Designing a minibinder against a bacterial SleB-domain cell wall hydrolase

The target sequence is MRYIMKTAILAAMILTATTAFASSASTFQNPQLEELYTEENRPELYCLAQNIYFEAKSEPLAGQYAVADVVLNRVNDTRYPNSICEVVREGPIKESWKTRQHADLAPKERIYHPIKNRCQFSWYCDGKADTIRDNDAWRLAQIIAYKILHTDKMRGITEGATHYHADYVSPKWASKIQLVGSISTHIFYRWP

The starting binder, 64 residues long, is MTYEEKQKKWLKERLSPEEYEEFLRRQAEKYSKMTPDEIIEYLAEREFDPELYLEEFKKEKAAE

Backbone model:
Amino acid sequence: MRYIMKTAILAAMILTATTAFASSASTFQNPQLEELYTEENRPELYCLAQNIYFEAKSEPLAGQYAVADVVLNRVNDTRYPNSICEVVREGPIKESWKTRQHADLAPKERIYHPIKNRCQFSWYCDGKADTIRDNDAWRLAQIIAYKILHTDKMRGITEGATHYHADYVSPKWASKIQLVGSISTHIFYRWP
Amino acid sequence: MTYEEKQKKWLKERLSPEEYEEFLRRQAEKYSKMTPDEIIEYLAEREFDPELYLEEFKKEKAAE
């Protein structure tokens, strides 16, 4: 009876260790990559990757590089903000009701929010939580952002484009600026 | 299918199950010795090309 109980305990411990070992042996992805790049420690990488993820994660690789290229074209254009995070978050803002009703608050005590559905990149102010749930797509977006920030290989893929839209929409501005072309399911335009 | 899923499928078609498990163990060991910046550089240099991972794996085994 004691021998059988000891054998069962050892078998259970072996199965647990085998399961843990099998799980460890199946990890190709580096979980540190998914967690280590934050807005605080790498703001330009994080903000660019975030925009690629939400704007283009379902696109082929070339489409994802194209979205990144447009962001960087805007950063280099004096008509747009000069930082990646400001570009991907661009849109009209409105003071929060919480601070607006207090006339005597200092300017830095006032809280502002983006106006819903008025941002340049809709994911930022569509009223939904900007939660990253697809770790594979997030990893790819980070790698694309890193590569386009640290090499020139994919810069210019959009020929200086500043605007794009999905091929199933017809924005009013599209008729007013120069068509560049299509990459995957997106149509690109340059604001002269 | 994601690019990582495509890479996994491509490697599994060209490696035995035992080789693929060994490949995974070697990759995990590499990442455990790298800083975050070294990891993303390593991944970016391969340009999402599974052939570069396979070539590296074969060179390492040949050197043993």

The site combines a loop stretch of the target, including T27, F28, N30, P31, L33 and Y37, with helical residues such as L61, R139, I143, Y146 and K147. Every structure and outcome here comes from computational prediction, and none from a binding experiment.

Each candidate is made from, and compared with, the best design so far, called the template. Mutations always refer to the binder. The first template is the starting design, which the model cannot place on the target with confidence, so its residues have no dependable contacts.

What happens with I to K at position 39, which puts a positive charge in the binder's third helix?

Prediction: The candidate ranks lower. Its placement is also uncertain, so no contact explains the loss.

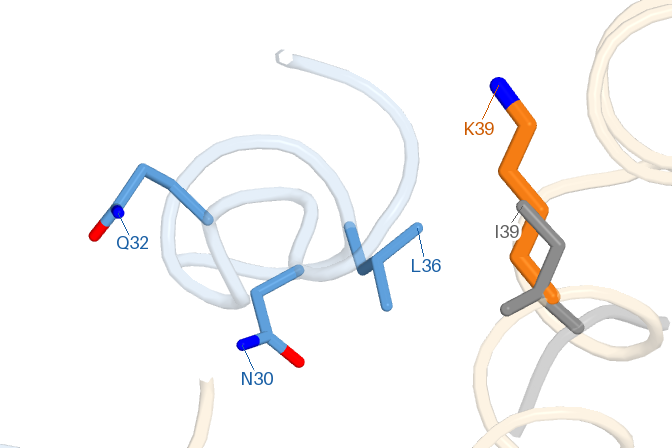
I to K at position 39 near target N30, Q32 and L36, with the old side chain gray, the new one orange and target residues blue. Only one of the repeated predictions is pictured each time, with dashes for its possible hydrogen bonds; the text counts only contacts that most of the models share.

What about two aromatic rings in that helix, P to Y at position 36 and E to F at position 41?

Prediction: The pair is predicted to be deleterious. Aromatic rings can bury much surface, but no reliable binding mode emerges here.

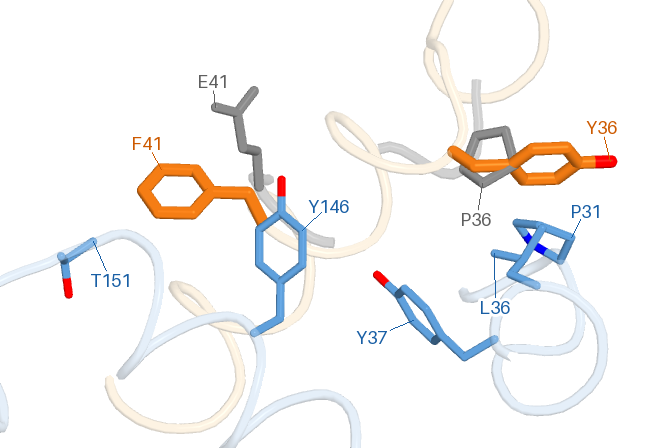
P to Y at position 36 and E to F at position 41, with target P31, L36, Y37 and Y146.

How does the binder respond to F to Y at position 23 and L to D at position 24 in the second helix, with E to Q at position 41 and F to W at loop position 48?

Prediction: Predicted affinity is lower. The complex stays ill defined, and no single mutation can be blamed.

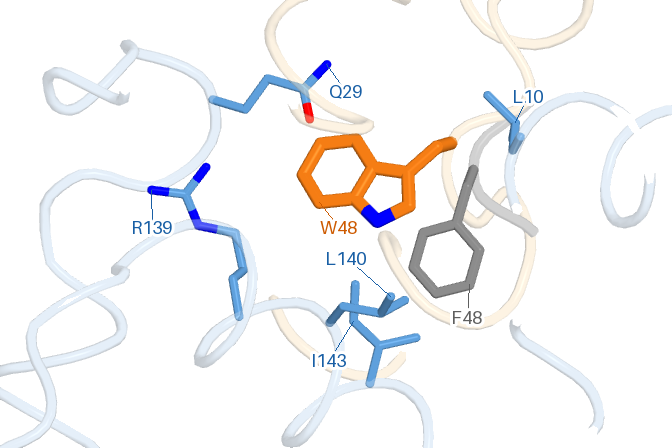
F to W at position 48 near target Q29, R139, L140 and I143, with the old binder overlaid on the new pose.

What if two rings give way to leucine, through Y to L at position 31 in the second helix and F to L at position 48?

Prediction: This is a predicted loss, again without a trustworthy pose to interpret.

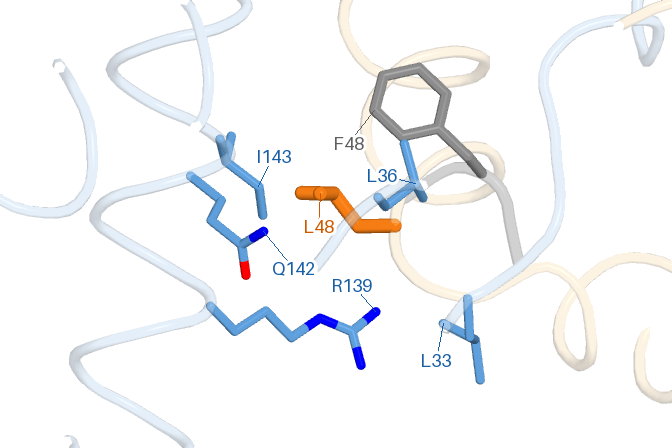
F to L at position 48 near target L33, L36, R139 and I143, with the old binder overlaid on the new pose.

What does Q to L at position 7 do, trading an amide for a hydrocarbon in the first helix?

Prediction: The mutation is predicted to be about neutral. The binder still has no settled place, and the template is kept.

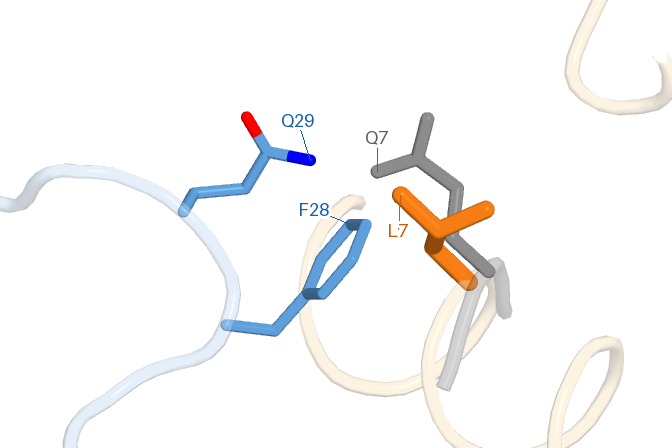
Q to L at position 7 near target F28 and Q29, with the old binder overlaid on the new pose.

How do two amides fare, F to N at position 23 and E to Q at position 41?

Prediction: The candidate is predicted to bind more weakly. It gives up a ring and a charge, but its uncertain placement leaves open which matters.

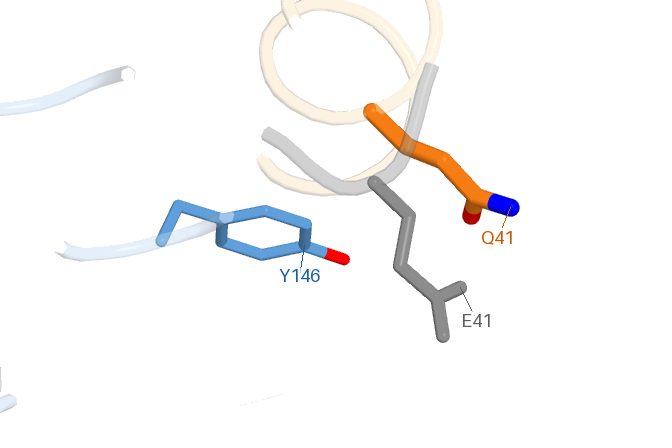
E to Q at position 41, with target Y146.

What follows from shortening an acid in the first helix, E to D at position 4, and reversing a charge in the third, D to R at position 37?

Prediction: Together they rank lower, with no dependable contacts to show why.

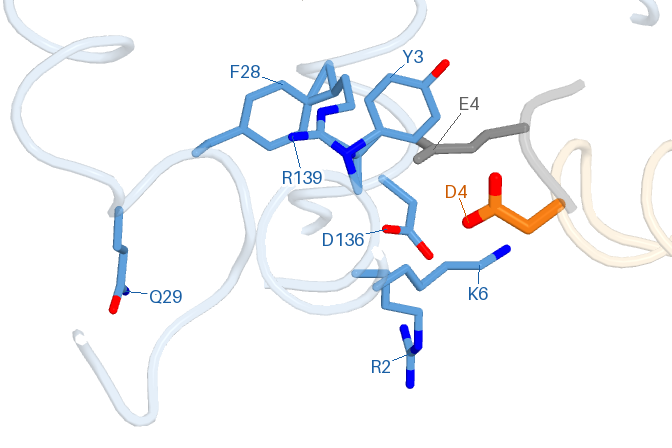
E to D at position 4, with target F28, Q29, D136 and R139.

What if the loop loses a side chain altogether, through F to G at position 48?

Prediction: In this template the mutation is predicted to be deleterious. Glycine makes a backbone more flexible, but the pose is too doubtful to support that explanation.

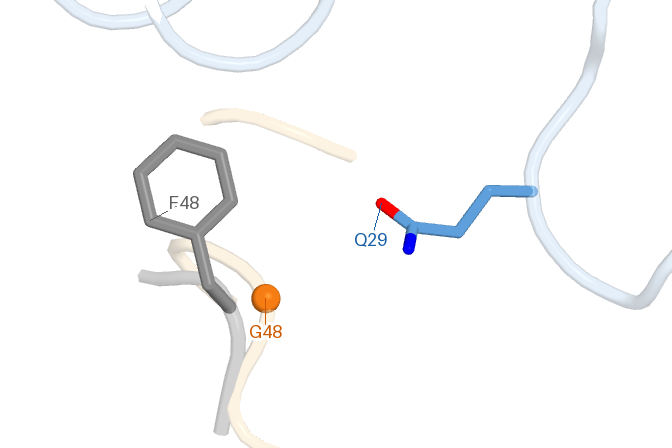
F to G at position 48 near target Q29, with the old binder overlaid on the new pose.

Where does F to L at position 23, combined with P to Y at position 36, leave the binder?

Prediction: It ranks below the template and remains unplaced. Both candidates with Y36 lose, though each carries another mutation.

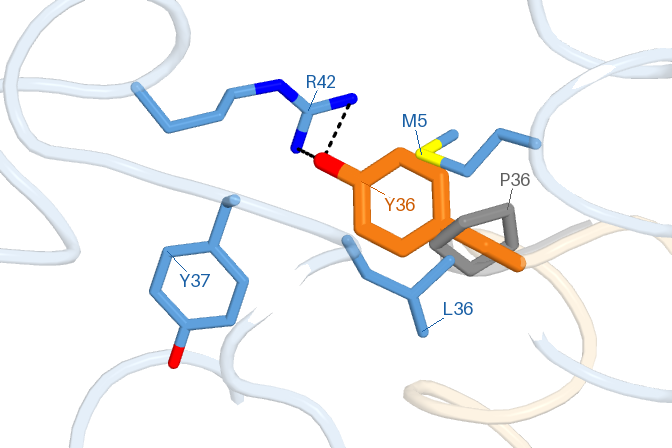
P to Y at position 36, with target L36, Y37 and R42.

What comes of I to T at position 39 and E to I at position 41, which move a hydrophobic side chain along the third helix?

Prediction: Predicted affinity is lower, and the model again offers no firm interface to account for it.

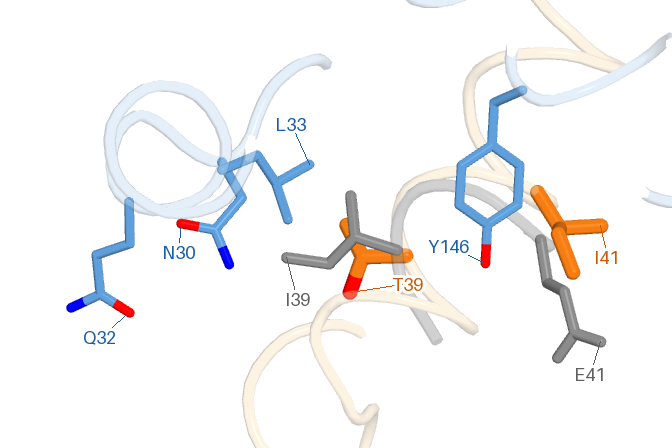
I to T at position 39 and E to I at position 41, with target N30, Q32, L33 and Y146.

What is the effect of removing a hydroxyl, Y to F at position 31, and a charge in the loop, E to V at position 47?

Prediction: The candidate ranks higher, takes a confident pose and becomes the template. Binder V47 nestles against target L61, I143 and K147, while binder F31 only grazes target T27 and F28. Valine probably suits this largely hydrophobic patch better than glutamate, which is costly to bury, although the two mutations are not tested separately.

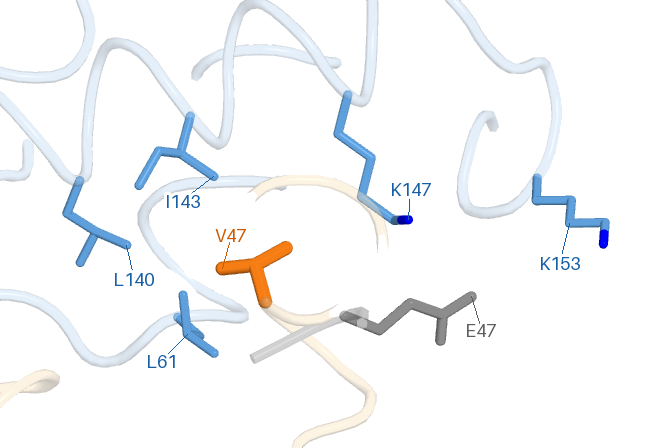
E to V at position 47, with target L61, L140, I143 and K147.

Binder L24 now rests on target F28. What happens when it shrinks, through L to A at position 24?

Prediction: This is a predicted gain, and it is carried forward. A24 touches both T27 and F28 of the target. In the binder's first helix, E4 shifts from target Q29 to N30, and both E4 and Q7 form hydrogen bonds to N30. The smaller side chain may let the target loop settle closer.

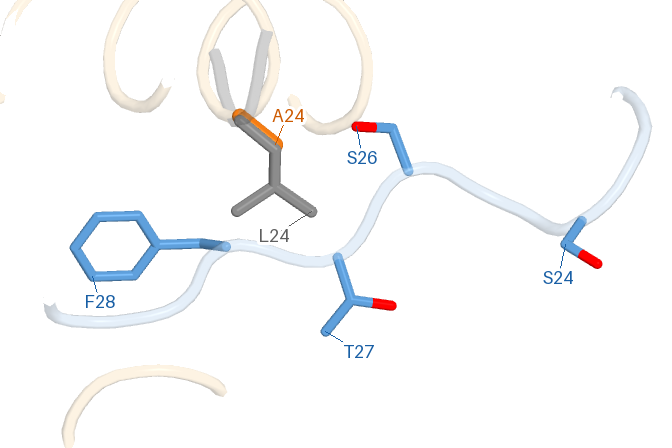
L to A at position 24, with target S26, T27 and F28.

Binder R14, in the first helix, makes no lasting contact with the target. What does R to H at position 14 change?

Prediction: The effect is predicted to be roughly neutral, and the template stands. H14 also stays clear of the target, which probably explains the indifference.

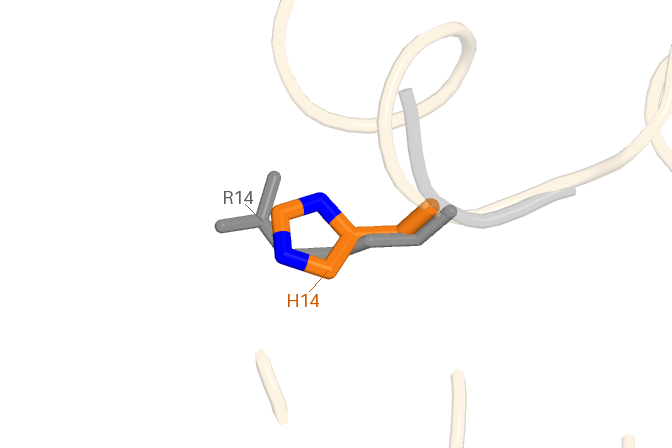
R to H at position 14, with no target residue near enough to draw.

Binder L43, in the third helix, lies against target P31 and I143. How does the longer side chain from L to M at position 43 compare?

Prediction: The candidate is predicted to bind more weakly, so leucine stays. M43 keeps those neighbors and also reaches target N30 and R139, so lost contacts do not explain the result. Branched leucine may simply fit better than flexible methionine.

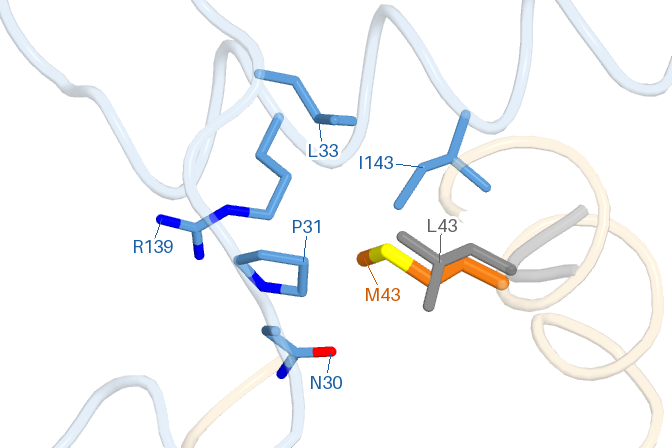
L to M at position 43, with target N30, P31, R139 and I143.

Binder F23 sits against target F28, and binder V47 against target L61, I143 and K147. What results from charging both, F to K at position 23 and V to D at position 47?

Prediction: The predicted loss is large, and the model can no longer place the binder confidently. The pair is discarded. Both charges replace hydrophobic packing, a likely cause, though their shares cannot be separated. Neither acid tried at position 47 appears in a confident pose, despite the positive target K147 nearby.

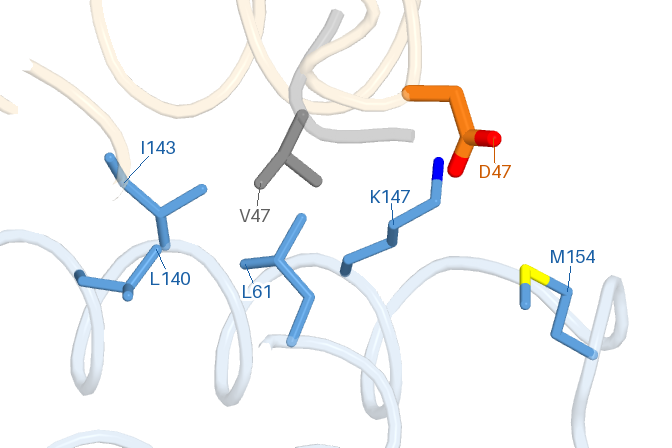
V to D at position 47 near target L61, I143 and K147, with the variant overlaid on the template's pose.

Binder Q7 touches target F28 and hydrogen bonds to N30, and binder I39 meets target P31. Binder F48 covers target L61, Y65, K147 and M154, while binder L54, in the fourth helix, has no steady partner. What happens with Q to L at position 7, I to K at position 39, F to G at position 48 and L to Y at position 54?

Prediction: The combination ranks higher and becomes the template. L7 keeps target F28 but gives up the hydrogen bond, K39 still meets target P31, G48 just brushes target L61, and Y54 remains off the interface. Binder K8 gains contact with target F28, and binder L43 with target N30. Binder E4 loses its packing on target N30, but also an unfavorable approach to the like charge of target D136.

These adjustments may outweigh the lost F48 packing, but no one mutation can take the credit. Alone in the starting design, K39 and G48 each rank lower and L7 is neutral, so a mutation's effect seems to depend on its background.

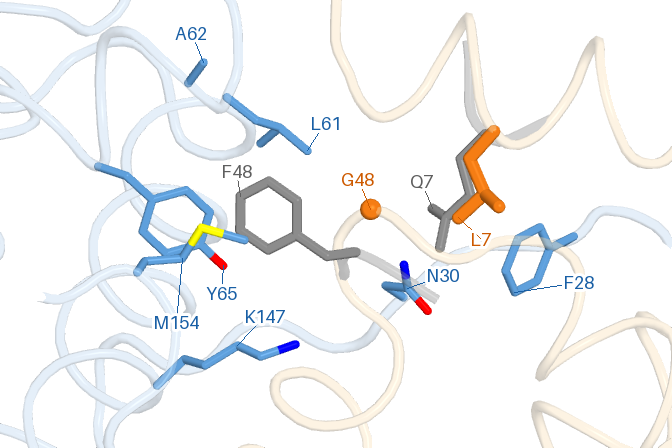
F to G at position 48 and Q to L at position 7, with target F28, N30, L61, Y65 and K147.

This candidate is the best overall, ranking far higher than the start and having a confident predicted interface. It carries L7, A24, F31, K39, V47, G48 and Y54, and its sequence is MTYEEKLKKWLKERLSPEEYEEFARRQAEKFSKMTPDEKIEYLAERVGDPELYYEEFKKEKAAE

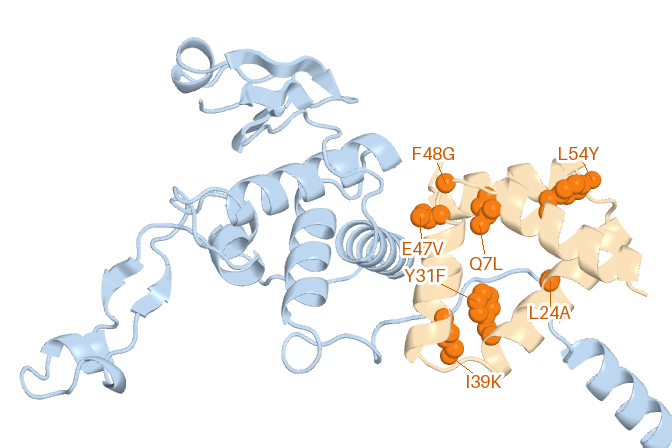
The final complex, with the target pale blue, the binder pale orange and side chains that differ from the start as orange spheres.

The predictions favor a binder that surrounds target F28 with mostly hydrophobic surface, supplied by L7, K8, L11, Y20, F23 and Q27, with a small alanine at position 24. They also favor aliphatic side chains around target I143: binder I40, which also meets target L33, Y37, Q142 and Y146; binder L43, which joins binder F31 and K39 on target P31; and binder V47, which shares target L61 with binder Y3.

Polar contacts complete the modelled interface. Binder E4 pairs with target R139 and hydrogen bonds to N30, binder D37 pairs with target R42 and hydrogen bonds to Y37, and the backbone of binder A44 hydrogen bonds to target K147. The predictions argue against leucine at position 24, methionine at position 43 and, on the evidence of combined mutations only, charges at positions 23 and 47 or changing both acids at positions 4 and 37.